How does a small helical protein hold on to a surface that is partly greasy and partly charged? This site offered leucines and a phenylalanine on a helix, a cluster of acidic side chains at that helix's start, and a neighbouring proline-rich stretch with exposed backbone. The target was a response regulatory domain-containing protein from Opitutae.

The target sequence was: MSSTRPKYESLAPCHLLVCEDNEDNLFLIQTLARSYGCTTTSAHNGQQAIDYCQETHYDAILMDLAMPRVSGLEASKLIRSSDNPNQKTPIIAVTAEVCSLAQSASVSFGINAYISKPVDPVLLHQTIQKLVK

The starting design, a minibinder of 76 residues, was: DEEEDEELREEFIEVFRAMLREAFSDSSFSRRRKRRILRRILRYFIYWFRRYVEDEELVREAEEEMDEIYEEALRR

A model of the two together, with the target as the first chain:
């Protein structure tokens, strides 16, 4: 029996901030992260994400870019530019809109990886593993 | 390779089962929301399994197993 493809290795201990305004999307993403062995905190908008990042260090941030009021790009920029425990925390952007302009702009906002929706569960595991390890 | 695809099937089923159990552990979910979420999770895993596995027989077997797990979850 071959084991050349990795099983989903546990990522524990790994605590993620998951930022998503749609409750069903949030449930899917955070439950998926928990199946990798991660724990999660949920932010329902960009301002909440910023507020949580000022209070608690996270091992990575899963950031939906298309949130109302404060977008994920704006939140990411503020997290990178302000004095807080997450100034260098990996940010993984998750978005339905995947275009070359959005991807090239992600570097300037301090985004470390970009994953399109629907979220690929293998790619998400690999991305968190790479950035947190 | 058929052995690698079988291991991927096992991994997907294990994660799928864990997600369904978590969806039902929260007593605050209405029955309607539980059904909606479970159907979405089922379609999500079938979608991605089909993207990773070309073997039609393994895909069908995985879909049948996920359907059985889904139906068991609905009986709660």
């Amino acid at each position: 029996m071959s084991s050349t493809r990795p099983k989903y290795e546990s990522l524990a201990p790994c605590h993620l901030l998951v930022c998503e305004d749609n409750e069903d999307n949030l449930f899917l993403i955070q439950t998926l992260a928990r199946s990798y062995g991660c724990t999660t905190t949920s932010a329902h908008n960009g301002q909440q994400a910023i507020d949580y990042c000022q209070e608690t260090h996270y091992d990575a941030i899963l950031m939906d870019l298309a949130m109302p009021r404060v977008s994920g790009l704006e939140a990411s920029k503020l997290i990178r530019s302000s004095d807080n425990p997450n100034q260098k925390t990996p940010i993984i952007a998750v978005t339905a809109e995947v275009c070359s302009l959005a991807q090239s702009a992600s570097v300037s906002f301090g985004i470390n990886a970009y994953i399109s929706k629907p979220v690929d569960p293998v790619l998400l595991h690999q991305t968190i593993q790479k950035l947190v390890k | 390779d058929e052995e690698e695809d079988e291991e991927l099937r096992e991994e997907f089923i294990e994660v799928f089962r864990a997600m369904l159990r978590e969806a039902f552990s929260d007593s605050s979910f209405s029955r309607r929301r539980k059904r909606r979420i479970l159907r979405r999770i089922l379609r999500y895993f079938i979608y991605w399994f089909r993207r990773y596995v070309e073997d039609e027989e393994l895909v069908r077997e995985a879909e049948e197993e996920m359907d059985e797990i889904y139906e068991e979850a609905l009986r709660r």

Every structure and binding outcome here was computed, and none was measured. The binder met the site with two helices and the loop between them. Each variant made one swap in the best design so far, which we will call the template.

We began with W48Q. The binder's Trp48 lay across target Pro118, Val119, Asp120 and Pro121, and hydrogen-bonded to the Val119 backbone. Versus the template, W48Q was predicted to bind far worse. Glutamine still reached Asp120 and Pro121, but its hydrogen bond went to the Pro118 backbone. A small polar group probably could not replace the broad indole ring.

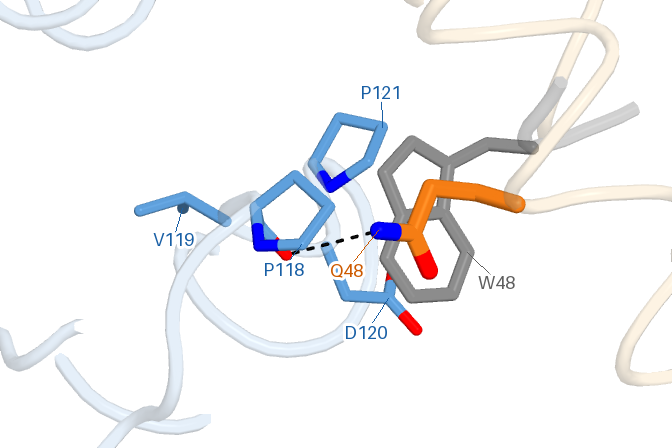
W48Q beside target Pro118 through Pro121, with the old side chain gray, the new one orange and target residues blue. Throughout, dashed lines are the polar contacts of just the one model drawn; only those that persist from model to model count as bonds in the text.

W48M put methionine in place of the same tryptophan, against the same stretch of target. Predicted binding under W48M was severely impaired. The binder had no reliable placement, so there were no new contacts to read. Methionine is greasy, but it is flexible and has no side-chain hydrogen-bond donor, which may explain the loss.

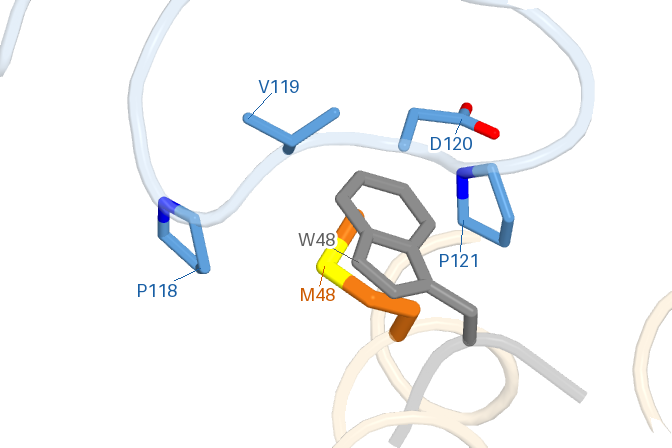
W48M with target Pro118, Val119, Asp120 and Pro121.

F29W took us to the binder's loop, where Phe29 rested on target Phe27. Computed affinity following F29W turned out higher, and this variant became the template. Tryptophan kept the Phe27 contact, while the binder's Tyr44 now also reached target Leu32. The larger ring plausibly covered the exposed phenylalanine more fully.

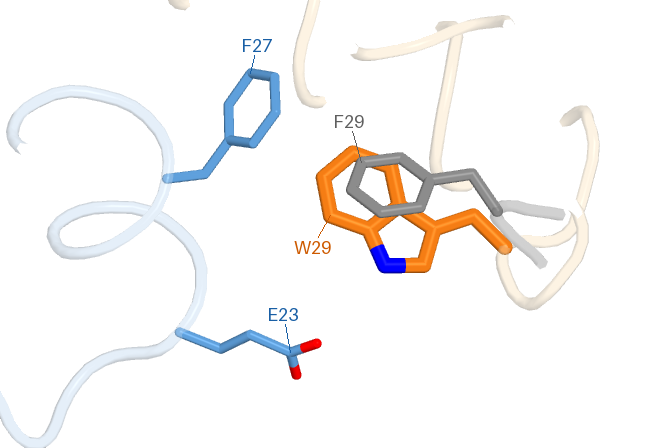
F29W with target Glu23 and Phe27.

Y44R changed a residue on the binder's second helix. Tyr44 touched target Leu28, Leu32, Val119 and Pro121, and hydrogen-bonded to the Val119 backbone. Modelled binding of the target after Y44R deteriorated sharply, and the template stayed. Arginine touched only Pro118 and did not keep the hydrogen bond. Its charge likely suited this nonpolar hollow poorly.

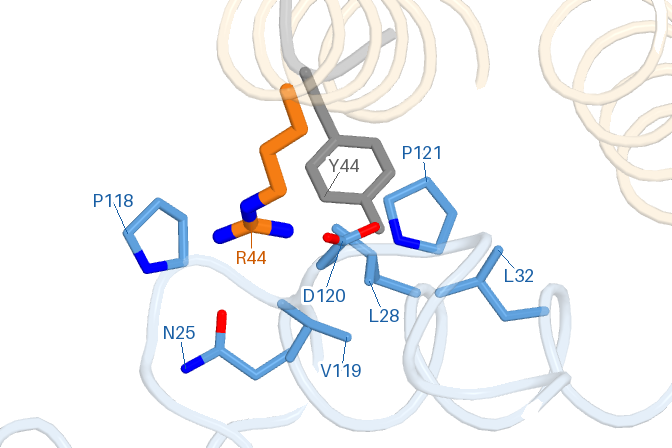
Y44R among target Leu28, Leu32 and Pro118 through Pro121.

R33N addressed the binder's Arg33, which formed salt bridges with target Glu23 and Asp24. Against the template, R33N was expected to bind much worse. Asparagine made no lasting contact, presumably because it had neither the reach nor the positive charge to engage those acids.

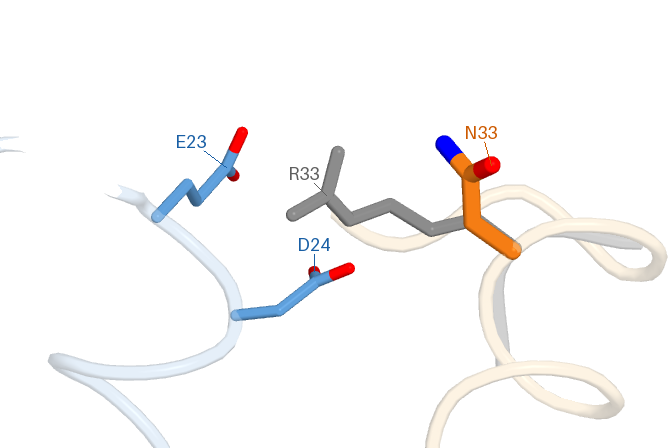
R33N with target Glu23 and Asp24.

E7M swapped Glu7, on the binder's first helix, which had no consistent contact with the target. Predicted binding under E7M was essentially preserved. Methionine leaned on target Lys7, but a contact at the rim apparently added little, and we did not carry the swap forward.

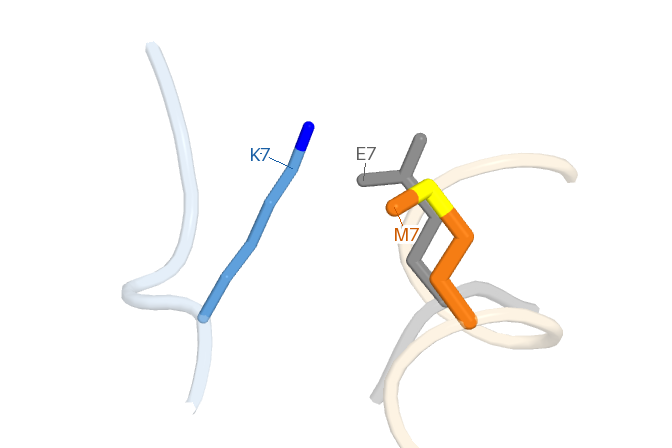
E7M with target Lys7.

R33L returned to the arginine that paired with target Glu23 and Asp24. Computed affinity following R33L turned out far lower. Leucine, like asparagine, found no steady partner. With both a polar and a nonpolar replacement faring badly, the long, positively charged side chain seemed to be what mattered.

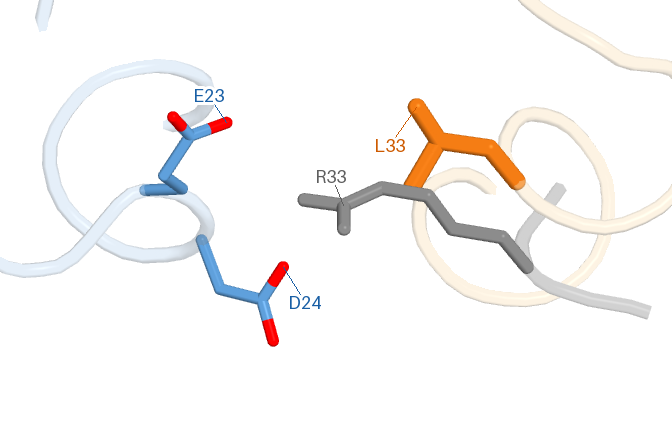
R33L with target Glu23 and Asp24.

E22Q removed the charge from the binder's Glu22, which lay against target Phe27 and formed a salt bridge with target Arg34. Modelled binding after E22Q remained comparable, and the template kept its glutamate. Glutamine held the Phe27 contact without the salt bridge, suggesting that this charge pair contributed little.

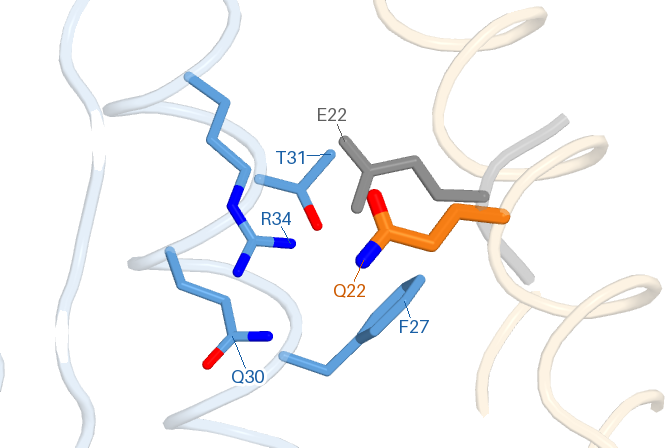
E22Q with target Phe27, Gln30, Thr31 and Arg34.

Y52D replaced the binder's Tyr52, which hydrogen-bonded to target Asp120 and sat against both that residue and Val122. Compared with the template, Y52D was predicted to bind far worse. No dependable binding arrangement emerged. The swap removed a ring and a hydrogen-bond donor, and it probably set a negative charge near Asp120; we could not separate these effects.

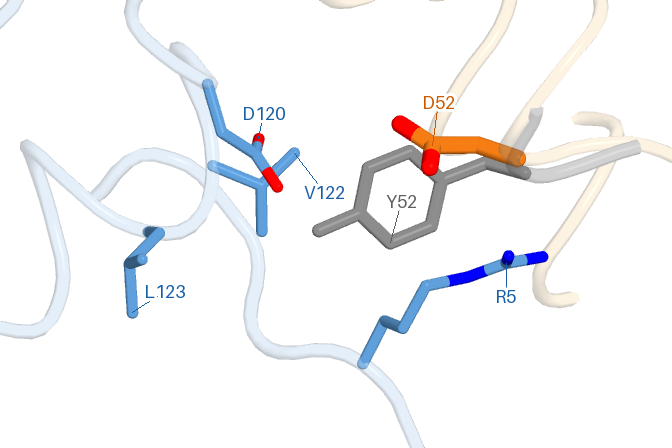
Y52D laid onto the earlier design's pose, with target Arg5, Asp120, Val122 and Leu123.

W48L offered leucine in place of the tryptophan covering target Pro118 through Pro121. Predicted binding under W48L was heavily impaired. The model could not settle the binder on the target. Leucine, compact and unable to donate a side-chain hydrogen bond, likely left much of that stretch unsatisfied.

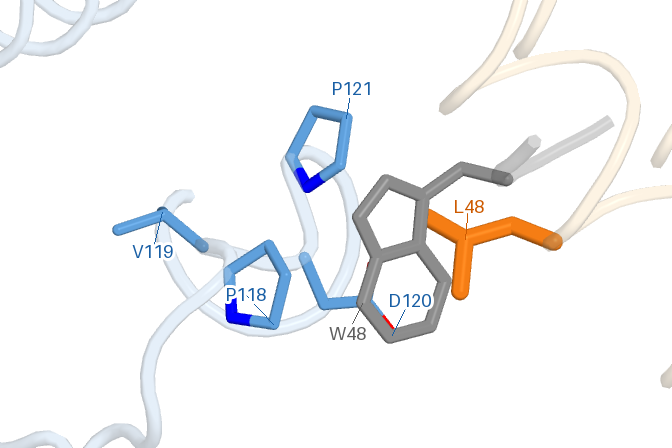
W48L with target Pro118, Val119, Asp120 and Pro121.

W48M came up again, now in the template carrying Trp29, where Trp48 still spanned the same target residues. Computed affinity following W48M turned out much lower. Once more the placement was uncertain, so the change in the loop evidently did not make up for losing this ring.

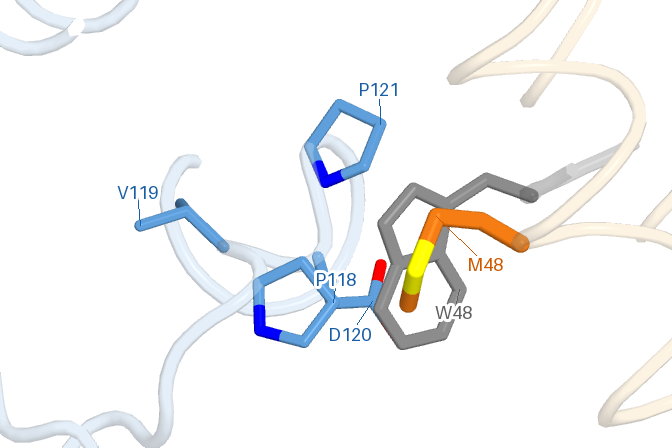
The repeated W48M swap with target Pro118 through Pro121.

R51Y changed the binder's Arg51, which made no steady contact with the target. Modelled binding after R51Y improved, and the template now carried F29W+R51Y. Tyrosine only grazed target Asp120, and the binder's Tyr47 lost its contact with target Pro118. These contacts did not explain the gain.

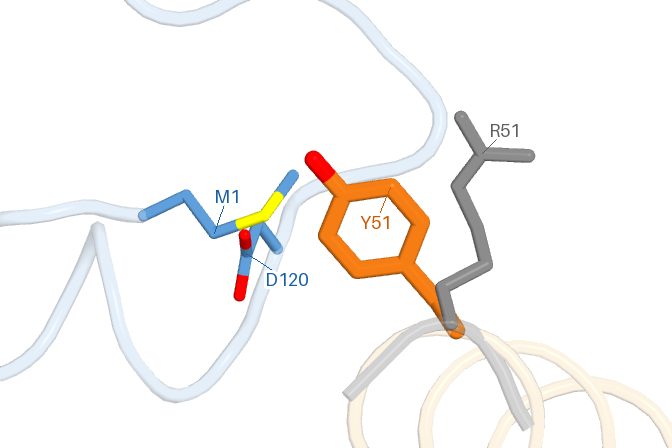
R51Y with target Met1 and Asp120.

W48L was then tried in this new template, again removing the ring from target Pro118 through Pro121 and its hydrogen bond to Val119. Versus the template, W48L was expected to bind far worse. This time the binder took up a shifted position, with leucine touching only Pro121. Taken together, the swaps here suggested a need for the indole's breadth, probably along with its hydrogen bond.

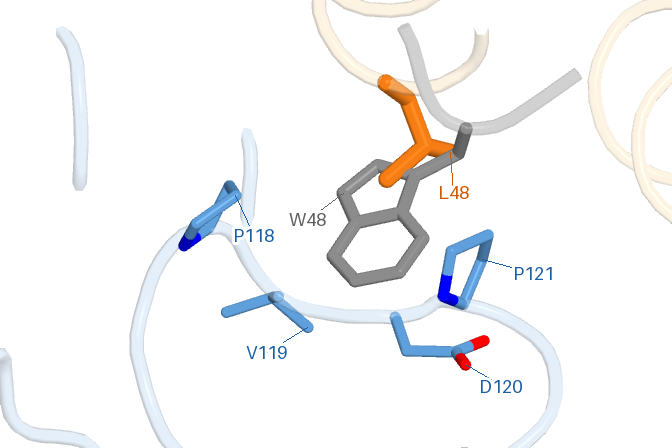
The repeated W48L swap with target Pro118 through Pro121.

F45Q swapped the binder's Phe45, which only brushed target Leu32. Predicted binding under F45Q was impaired, and the template stood. Glutamine made a similarly faint contact, with target Pro121. The contacts explained little, though the ring may have supported neighbouring binder residues or kept this patch nonpolar.

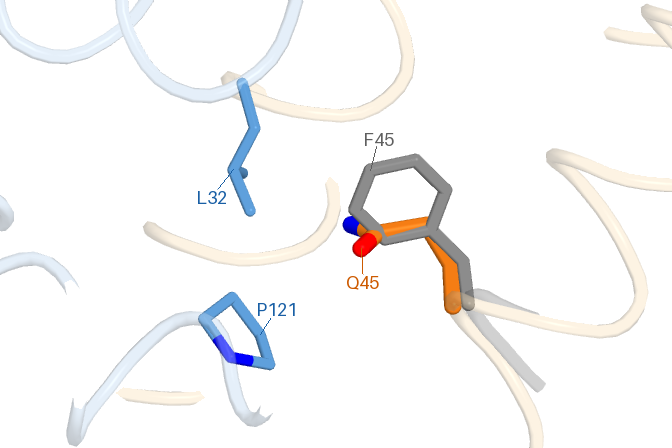
F45Q with target Leu32 and Pro121.

Y44S shortened the tyrosine that, in this template, touched target Leu28, Val119 and Pro121 and hydrogen-bonded to the Val119 backbone. Computed affinity following Y44S turned out lower, though the drop was milder than arginine's had been. Serine kept a hydrogen bond to that backbone but lost the packing, while the binder's Ile41 and Phe45 picked up target Leu28 and Pro121. Both swaps at this position pointed to the value of the ring; serine may have cost less because it kept the bond and brought no charge.

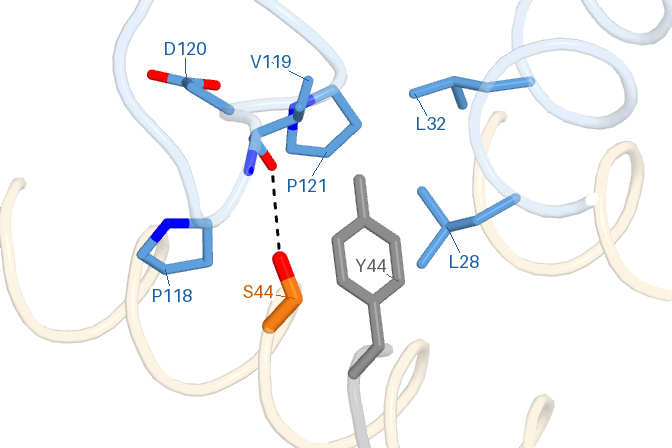
Y44S among target Leu28, Leu32 and Pro118 through Pro121.

E22P put proline in place of Glu22, which at this point touched target Phe27, hydrogen-bonded to Thr31 and paired with Arg34. Modelled binding after E22P deteriorated greatly. Proline made no lasting contact, and the binder's Glu11 and Val15 lost contacts too. Since glutamine had been tolerated, the lost charge was an unlikely cause. More probably, proline distorted the first helix and gave up the Phe27 contact.

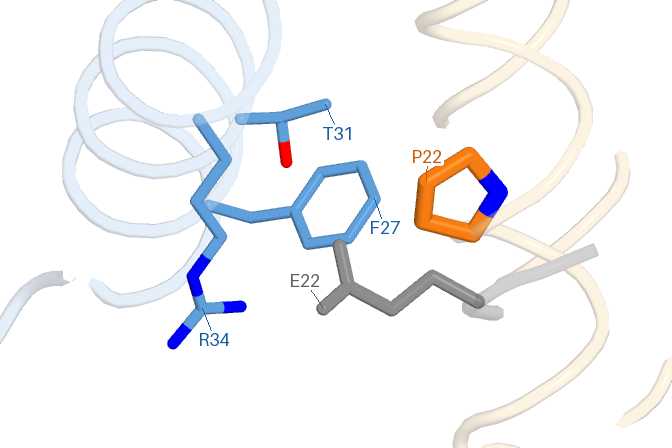
E22P with target Phe27, Thr31 and Arg34.

M19A trimmed the binder's Met19, which lay against target Leu28, Thr31 and Leu32. Versus the template, M19A was predicted to bind better, and it was kept. Alanine touched target Phe27 instead, and the binder's Glu22 lost its hydrogen bond to Thr31. The smaller side chain perhaps let the helix settle more comfortably, although the contacts alone did not establish that.

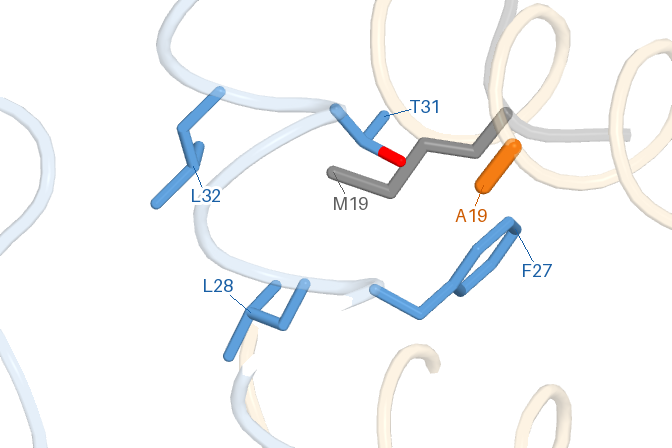
M19A with target Phe27, Leu28, Thr31 and Leu32.

The best design overall thus carried M19A+F29W+R51Y. It was predicted to bind far better than the start, with a confidently modelled interface.

Its sequence was: DEEEDEELREEFIEVFRAALREAFSDSSWSRRRKRRILRRILRYFIYWFRYYVEDEELVREAEEEMDEIYEEALRR

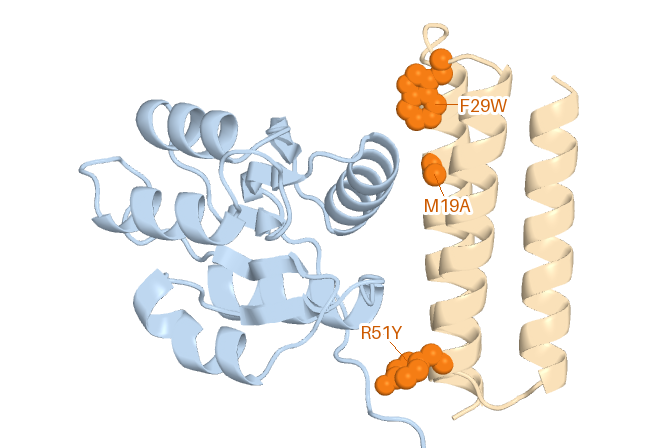
The whole final complex, with the target pale blue, the binder pale orange and side chains that differ from the start as orange spheres.

So what did this target want from a binder? The predictions favored, above all, aromatic side chains that could also donate hydrogen bonds along target Pro118 through Val122. The binder's Trp48 and Tyr44 each combined packing with a bond to the Val119 backbone, and Tyr52 did the same at Asp120. Beside them, the predictions preferred phenylalanine to glutamine at binder position 45 and, for unclear reasons, tyrosine to arginine at 51.

At the other end of the site, they favored a long, positive side chain at binder position 33, facing target Glu23 and Asp24. The binder's Arg36 and Arg40 also paired with Asp24, though neither was varied. Around target Phe27, the preference was for a large ring at binder position 29, a small side chain at 19, and either glutamate or glutamine at 22.

The swaps to avoid, on these predictions, were those that replaced the aromatic anchors with smaller or charged residues, neutralized position 33, or put proline into the first helix. Adding a greasy contact at the rim, at binder position 7, brought no predicted benefit.